# Stepwise replacements in a minibinder against a CBS-domain protein

The target is a putative signal transduction protein with CBS domains from Synergistales, possibly just one domain of it.

Target sequence: MRIADVMDRDLTALTVDSTLGEAIEVLSRHGLTGVPVVDDQLRLVGFLSEQDIVRAALPGYFEYLQDSFVIPDFGQFQNRLRRVSLERVEKYMVRKVISFQEDDSDFYVAMTLIKHNIKRAPVVLDGILAGMVNRADLLERIMCDELNGQA

Starting binder sequence: MSGLKKRAEEIAREVLAPDSTIERLEVYERGGNEIVAELTFRRDGKEYTLTINLGYRGLHMSFHFRNNMQDIDVREKVKLMRRFIKAMMEEARQ

Predicted complex (target, then binder):
């Protein structure tokens, strides 16, 4: 089947003008771990995940652990998170987004998500955000689908 | 908001397939920081709802399609969303 026929019916996105604070609220409200970023023409321009937000608040923390033992306390993390929450998502979003065309097969999409260890990805039509696909839901649908390519 | 509703009606009539009947179209502000557009239409005896929530200052958006969207051509869906979101963003900036 085409991915456009099985992609998520609900779509949540941020604009390039969104702040990280607004991004956190959107992720929390919708139970999401990442969200596409669009421009004012609805073109897909980026993707922002929880990991991107944490890295913005704690740049170099894990590399720092390898060289010296410094663990910031919760209050320090909280303060840094609050400070970066005022910044624009555009500064921290991933710009090279793995995305799919509306007419890609559901099998090709599933295999690509597995290969790259990606849980969710955008679907586009001529660069315009059209939907989202979730790896687990897609695998379940493929498993449960009747074979419509009958003999 | 009344102008946005009229523009949204024009957009829906221009974009939707000719055999579609618009059942409801509502445009309103919510919580002082969101503009919401909700379109319900029928085609071939089935009912479809598009809801778009745009942050009041254009800082974020979310939108939802419900019910049998597999029956709707993705090109029609994208055209409708783009035209609605563009009109909503223009309203938010005023």
């Amino acid at each position: 089947m085409r991915i456009a026929d099985v992609m998520d019916r609900d779509l949540t996105a941020l604009t390039v003008d969104s702040t990280l604070g607004e991004a956190i609220e959107v992720l929390s409200r919708h139970g999401l771990t990442g969200v596409p970023v669009v421009d004012d023409q609805l073109r897909l321009v980026g993707f922002l995940s929880e990991q991107d937000i944490v890295r913005a608040a704690l740049p170099g923390y894990f590399e720092y652990l390898q060289d010296s033992f410094v663990i910031p306390d919760f209050g320090q993390f909280q303060n840094r998170l609050r400070r970066v929450s005022l910044e624009r998502v555009e500064k921290y979003m991933v710009r090279k987004v793995i995305s799919f065309q509306e007419d890609d097969s559901d099998f090709y999409v599933a295999m690509t998500l597995i290969k790259h260890n990606i849980k969710r990805a955008p679907v586009v039509l001529d660069g315009i955000l059209a939907g989202m696909v979730n790896r687990a839901d897609l695998l379940e649908r493929i498993m449960c689908d009747e074979l419509n390519g009958q003999a | 908001m009344s102008g946005l509703k009229k523009r949204a009606e024009e957009i829906a009539r221009e974009v939707l397939a000719p055999d579609s009947t618009i059942e409801r179209l509502e445009v309103y502000e919510r919580g002082g920081n969101e503009i919401v557009a909700e379109l319900t239409f029928r085609r071939d005896g089935k009912e479809y709802t598009l809801t778009i929530n745009l942050g009041y200052r254009g800082l974020h958006m979310s939108f939802h399609f419900r019910n049998n969207m597999q029956d709707i051509d993705v090109r029609e869906k994208v055209k409708l969303m783009r035209r609605f979101i563009k009109a909503m963003m223009e309203e938010a900036r005023q």

All structures and binding effects described here are computed predictions, not measurements.

## Step 1: Phe63His + Arg75Ser

How does this pair affect the starting binder?

Prediction: It causes a large loss. Originally, binder Phe63 pairs its backbone with target Leu11 and rests against Leu11 and Leu42, while binder Arg75 leans on target Leu125. The variant cannot be placed reliably. A more polar ring and a shorter side chain may both suit these leucines poorly. The starting design remains the baseline.

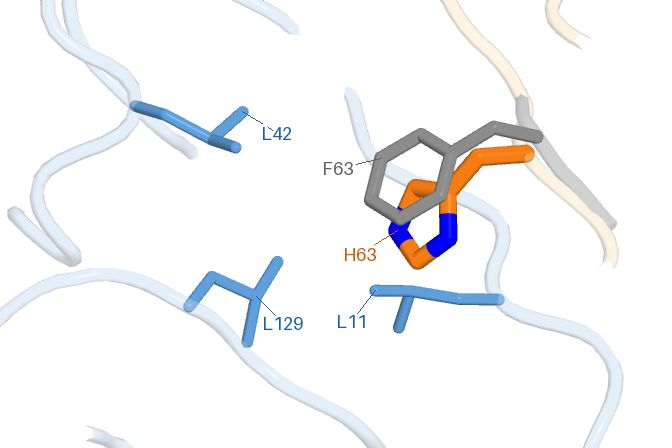
Phe63His overlaid on the earlier pose near target Leu11, Leu42 and Leu129, with the old side chain gray, the new one orange and target residues blue. Dashes in these pictures mark polar contacts in a single prediction; the text goes by what most predictions agree on, which may be fewer bonds.

## Step 2: Phe63Tyr + His64Arg + Lys77Phe

What follows from these three replacements?

Prediction: Binding improves, and this becomes the baseline. The binder's strand shifts register: position 63 now pairs with target Ala13 instead of Leu11, and its ring meets Val38. Position 64 leaves target Asp10 to hydrogen-bond with His30. In the binder's helix, Phe77 trades lysine's bond to the target Ala130 backbone for contact with Arg9. The new alignment may fit better, but no single replacement can be credited.

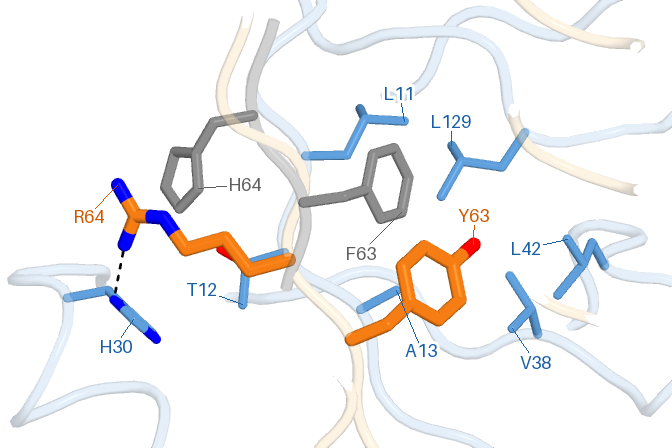
Phe63Tyr and His64Arg near target Leu11, Ala13, His30 and Val38, with the old binder overlaid on the new pose.

## Step 3: Glu34Met + Val74Lys

Where does this pair rank against the baseline?

Prediction: Far lower, so it is dropped. Binder Glu34 only grazes target Arg29, while helix residue Val74 sits against target Ala4 and Arg9. The variant has no dependable pose. Lysine beside Arg9 could bring charge repulsion, though losing the acid near Arg29 may also matter.

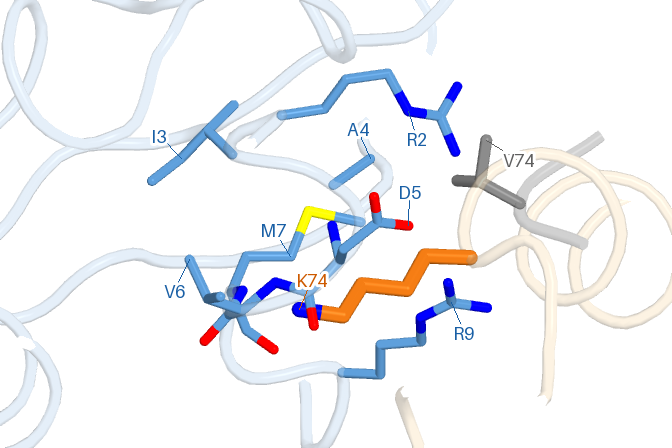
Val74Lys overlaid on the earlier pose near target Ala4, Met7 and Arg9.

## Step 4: Met61Gln + Tyr63Phe + Arg93His

How does this combination fare?

Prediction: It is beneficial and becomes the baseline. Binder Phe63 keeps the strand pairing and extends its side-chain contact from target Val38 to Ala13 and Leu42. Removing the hydroxyl plausibly suits this nonpolar patch. Binder Gln61 preserves backbone bonds to target Thr15 and Ser18, while His93 gives up a salt bridge to target Asp40, which seems dispensable.

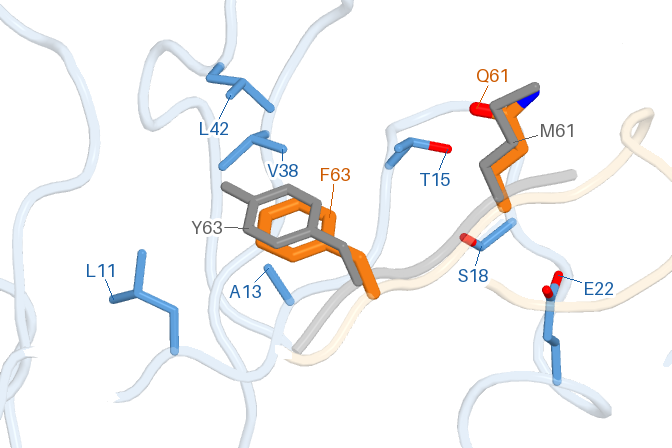
Tyr63Phe and Met61Gln near target Ala13, Thr15, Ser18, Val38 and Leu42.

## Step 5: His60Tyr + Met69Asp

What do these replacements do to binding?

Prediction: They greatly impair it, and the baseline stands. Binder Tyr60 rests on target Glu22 and Val26, where histidine only brushed Asp17 and Glu22. However, binder loop position 69 loses its backbone bond to target Arg9, and binder Asn67 loses its bonds to Arg9 and Asp10. Loosening this end of the strand probably outweighs the added contact.

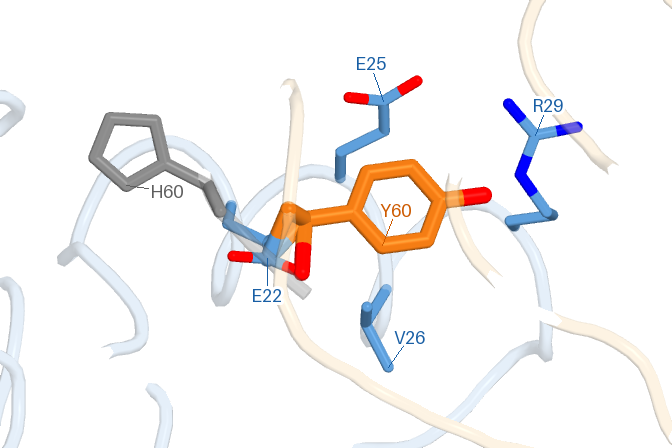
His60Tyr near target Glu22, Val26 and Arg29, with the old binder overlaid on the new pose.

## Step 6: Phe65Ile + Val74Gln + Arg82Thr

How does this variant compare with the baseline?

Prediction: It ranks about level and is not kept. Binder Ile65 retains backbone pairing with target Leu11 and adds side-chain contact. Binder Gln74 exchanges target Ala4 and Arg9 for Met7 and Glu102, still touching Leu125. The shorter Thr82 keeps target Leu42 but loses Ile128 and the hydrogen bonds to Gln41. Gains and losses may cancel.

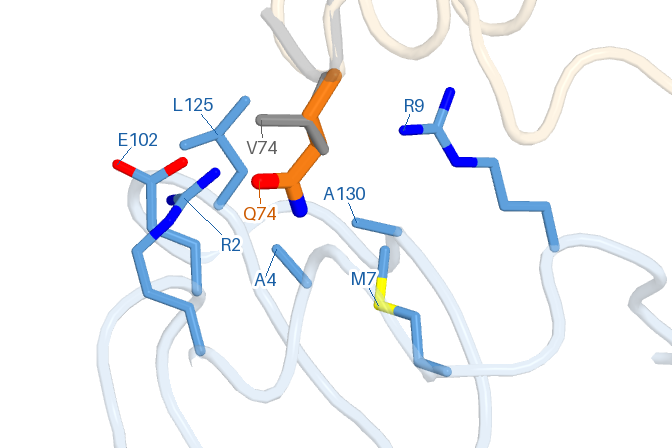
Val74Gln among target Ala4, Met7, Arg9, Glu102 and Leu125.

## Step 7: Phe63Gln + Asn67Asp + Arg82Phe

What is the effect of this trio?

Prediction: The variant is a much poorer binder and is discarded. No trustworthy pose emerges, so explanations are tentative. Binder Gln63 offers a polar amide to the nonpolar patch that held phenylalanine. Asp67 brings negative charge toward target Asp10, and Phe82 lacks arginine's side-chain donors for target Gln41.

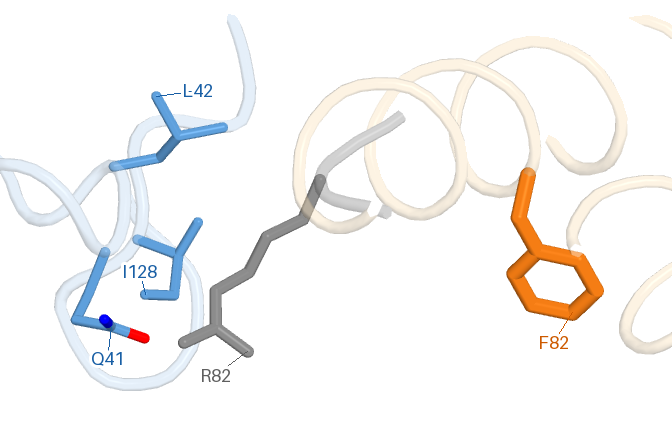
Arg82Phe overlaid on the earlier pose near target Gln41, Leu42 and Ile128.

## Step 8: Glu34Phe + Gln61Ser + Lys86Arg

How does the binder respond to these changes?

Prediction: With a large loss, leaving the baseline unchanged. Binder Ser61 keeps its backbone bonds and adds a hydrogen bond to target Glu22. Binder Arg86 loses lysine's hold on target Gln41 and Leu42, and Phe34 makes no lasting contact where glutamate grazed target Arg29. These modest changes do not readily explain so large a drop.

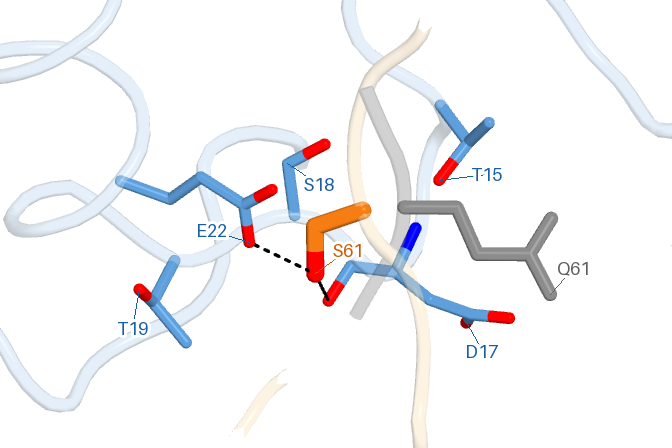
Gln61Ser near target Thr15, Ser18 and Glu22.

## Step 9: Asp73Glu + Arg75Val + Lys86Leu

What happens with this set?

Prediction: The effect is neutral, and the baseline stays. Binder Val75 loses the salt bridge to target Asp126 but still touches Leu125. Binder Leu86 keeps contact with target Gln41 and Leu42 without lysine's hydrogen bond, and Glu73 remains peripheral. Nonpolar contact seems to suffice at these helix positions.

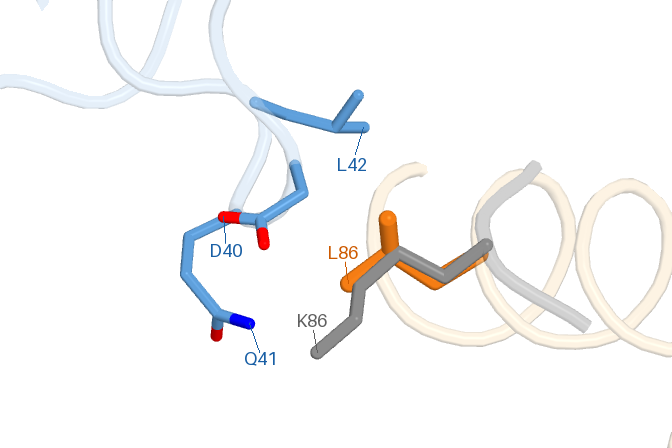
Lys86Leu beside target Asp40, Gln41 and Leu42.

## Step 10: Met69Ile + Arg75Lys + Ile85Leu

Where do these conservative replacements rank?

Prediction: Lower, so they are set aside. Binder Ile69 keeps the backbone bond to target Arg9, and Leu85 still meets target Leu42. Binder Lys75 stays on target Leu125 but loses the Asp126 salt bridge. That bridge also disappears in neutral step 9, so the contacts leave this loss unexplained.

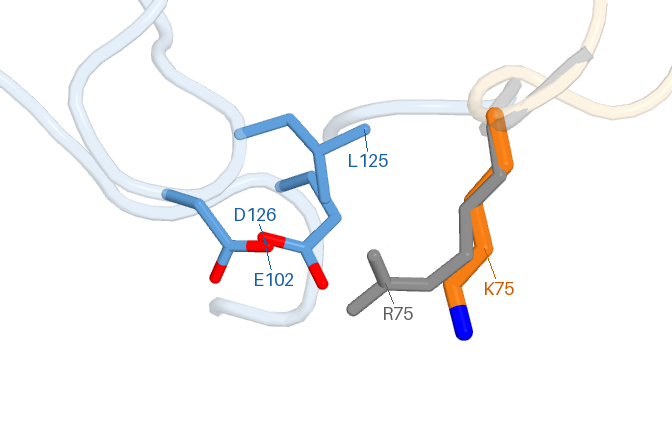
Arg75Lys near target Glu102, Leu125 and Asp126.

## Step 11: Phe63Leu + Lys86Arg

What does this pair do?

Prediction: Binding is essentially unchanged, and neither is adopted. Binder Leu63 keeps backbone pairing with target Ala13 but loses the ring's nonpolar contacts. Binder Phe65 now reaches target Leu11 and Leu42, perhaps compensating. Binder Arg86 touches target Gln41 without hydrogen-bonding, and its tolerance here suggests it does not alone explain step 8.

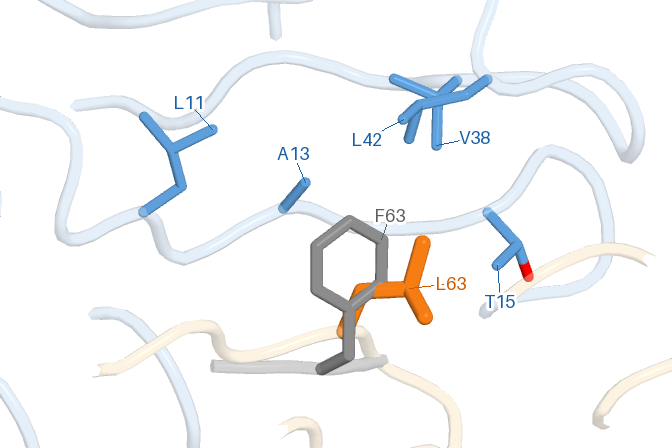
Phe63Leu near target Ala13, Val38 and Leu42.

## Step 12: Gly55Trp + Phe65Val

How does this pair compare with the baseline?

Prediction: It brings a gain and becomes the baseline. Binder Trp55, on a neighbouring strand, lies against target Arg29 and His30, where glycine made no lasting contact. Its broad ring is well suited to such side chains. Binder Val65, a good strand former, keeps backbone pairing with target Leu11 and adds side-chain contact. Either replacement could contribute.

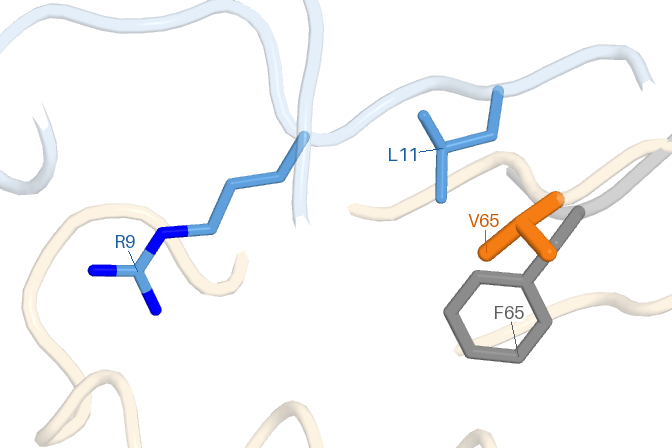
Phe65Val beside target Arg9 and Leu11.

## Step 13: Arg64Ala + Met69Leu + Arg75Gln

What results from these replacements?

Prediction: The outcome is neutral, so the baseline holds. Binder Ala64 loses hydrogen bonds to target Thr12 and His30, but binder Arg66 takes them up, possibly masking a cost. Binder Leu69 retains the backbone bond to target Arg9. Binder Gln75 loses salt bridges to target Glu102 and Asp126 while staying on Leu125.

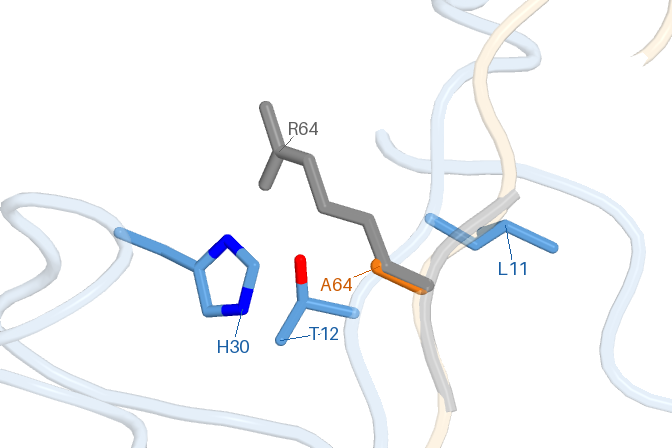
Arg64Ala near target Leu11, Thr12 and His30.

## Step 14: Val65Ile + Asn67Tyr + Arg75Gly

How does this trio fare?

Prediction: It is strongly deleterious and is dropped. Binder Ile65 keeps valine's contacts. Binder Tyr67 still reaches target Arg9 and Asp10, but now hydrogen-bonds only to their backbone. Binder Gly75 loses the salt bridges and nearly all contact with target Leu125, and may destabilize the helix. Positions 67 and 75 are the likelier causes.

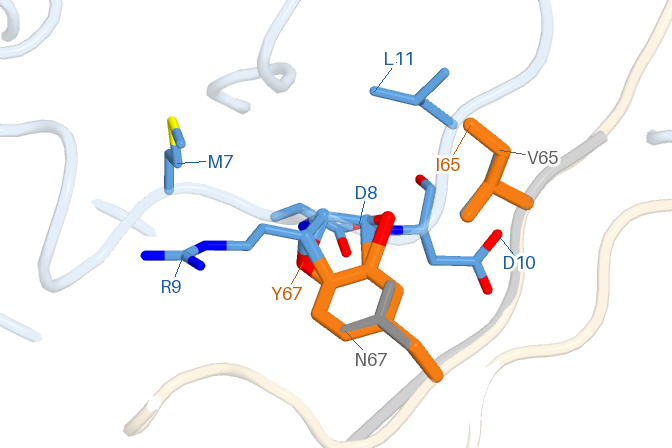
Asn67Tyr and Val65Ile along target Arg9, Asp10 and Leu11.

## Step 15: Arg57Leu + Arg64Asn

What is the effect of replacing these arginines?

Prediction: There is little change, and the baseline remains. Binder Leu57 forfeits a salt bridge to target Glu22, apparently at little cost. Binder Asn64 still bonds to target Thr12 and touches His30, exchanging the His30 hydrogen bond for one to the Leu11 backbone. A shorter polar group seems adequate here.

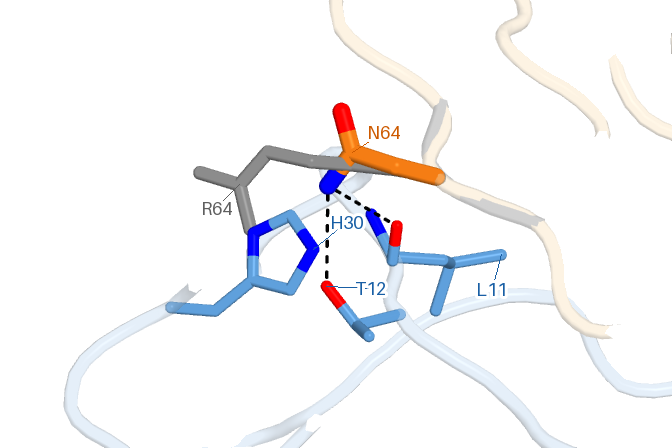
Arg64Asn near target Leu11, Thr12 and His30.

## Step 16: Arg57Lys + Gln61Val + Asn67Ser

Where does this combination rank?

Prediction: About even with the baseline, which is retained. Binder Lys57 loses the salt bridge to target Glu22. Binder Val61 gives up the bond to target Ser18 but keeps pairing with Thr15 and nestles against it. Binder Ser67 retains only a backbone bond to target Asp10. The preserved strand pairing may explain this tolerance.

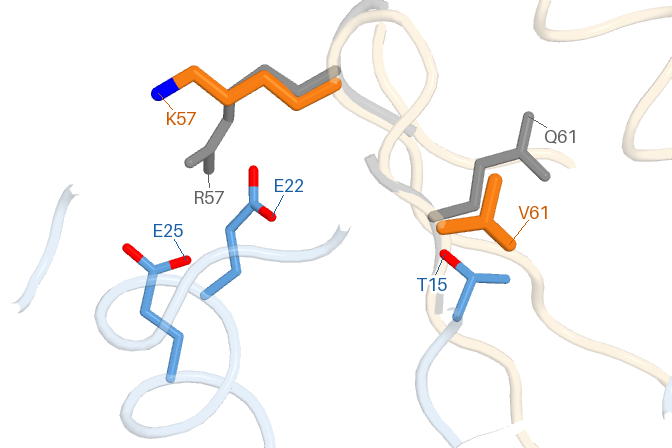
Gln61Val and Arg57Lys near target Thr15, Glu22 and Glu25.

## The best design

The step 12 design, which inherits steps 2 and 4, is a far better predicted binder than the start, with a confidently modelled interface. It carries Gly55Trp + Met61Gln + His64Arg + Phe65Val + Lys77Phe + Arg93His.

Final binder sequence: MSGLKKRAEEIAREVLAPDSTIERLEVYERGGNEIVAELTFRRDGKEYTLTINLWYRGLHQSFRVRNNMQDIDVREFVKLMRRFIKAMMEEAHQ

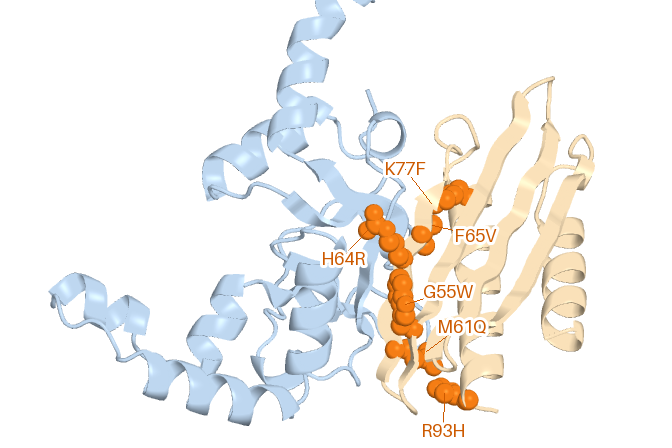
The whole final complex, with the target pale blue, the binder pale orange and side chains that differ from the start as orange spheres.

## What this target wants from a binder

The predictions favor a strand whose positions 61, 63 and 65 pair with target Thr15, Ala13 and Leu11. Position 61 accepts glutamine or valine. Position 63 suits a large nonpolar side chain, with phenylalanine covering target Val38 and Leu42, and 65 suits valine. Binder Trp55 covers target Arg29 and His30, a hydrogen-bonding residue at 64 reaches target Thr12, and a small neutral polar residue at 67 sits by target Asp10.

The favored helix lays binder Val74 and Phe77 against target Arg9, and Val78, Met81, Ile85 and Met89 over the nonpolar surface formed by target Leu11, Leu42, Leu125 and Ile128. Position 75 seems to need enough side chain to reach Leu125. Salt bridges from binder positions 57, 75 and 93 appear optional.

The predictions disfavor designs with histidine or glutamine at binder position 63, aspartate or tyrosine at 67, aspartate at 69, lysine at 74, glycine or serine at 75, or a nonpolar replacement for Glu34. Each appears only alongside other replacements, so these cautions are inferences.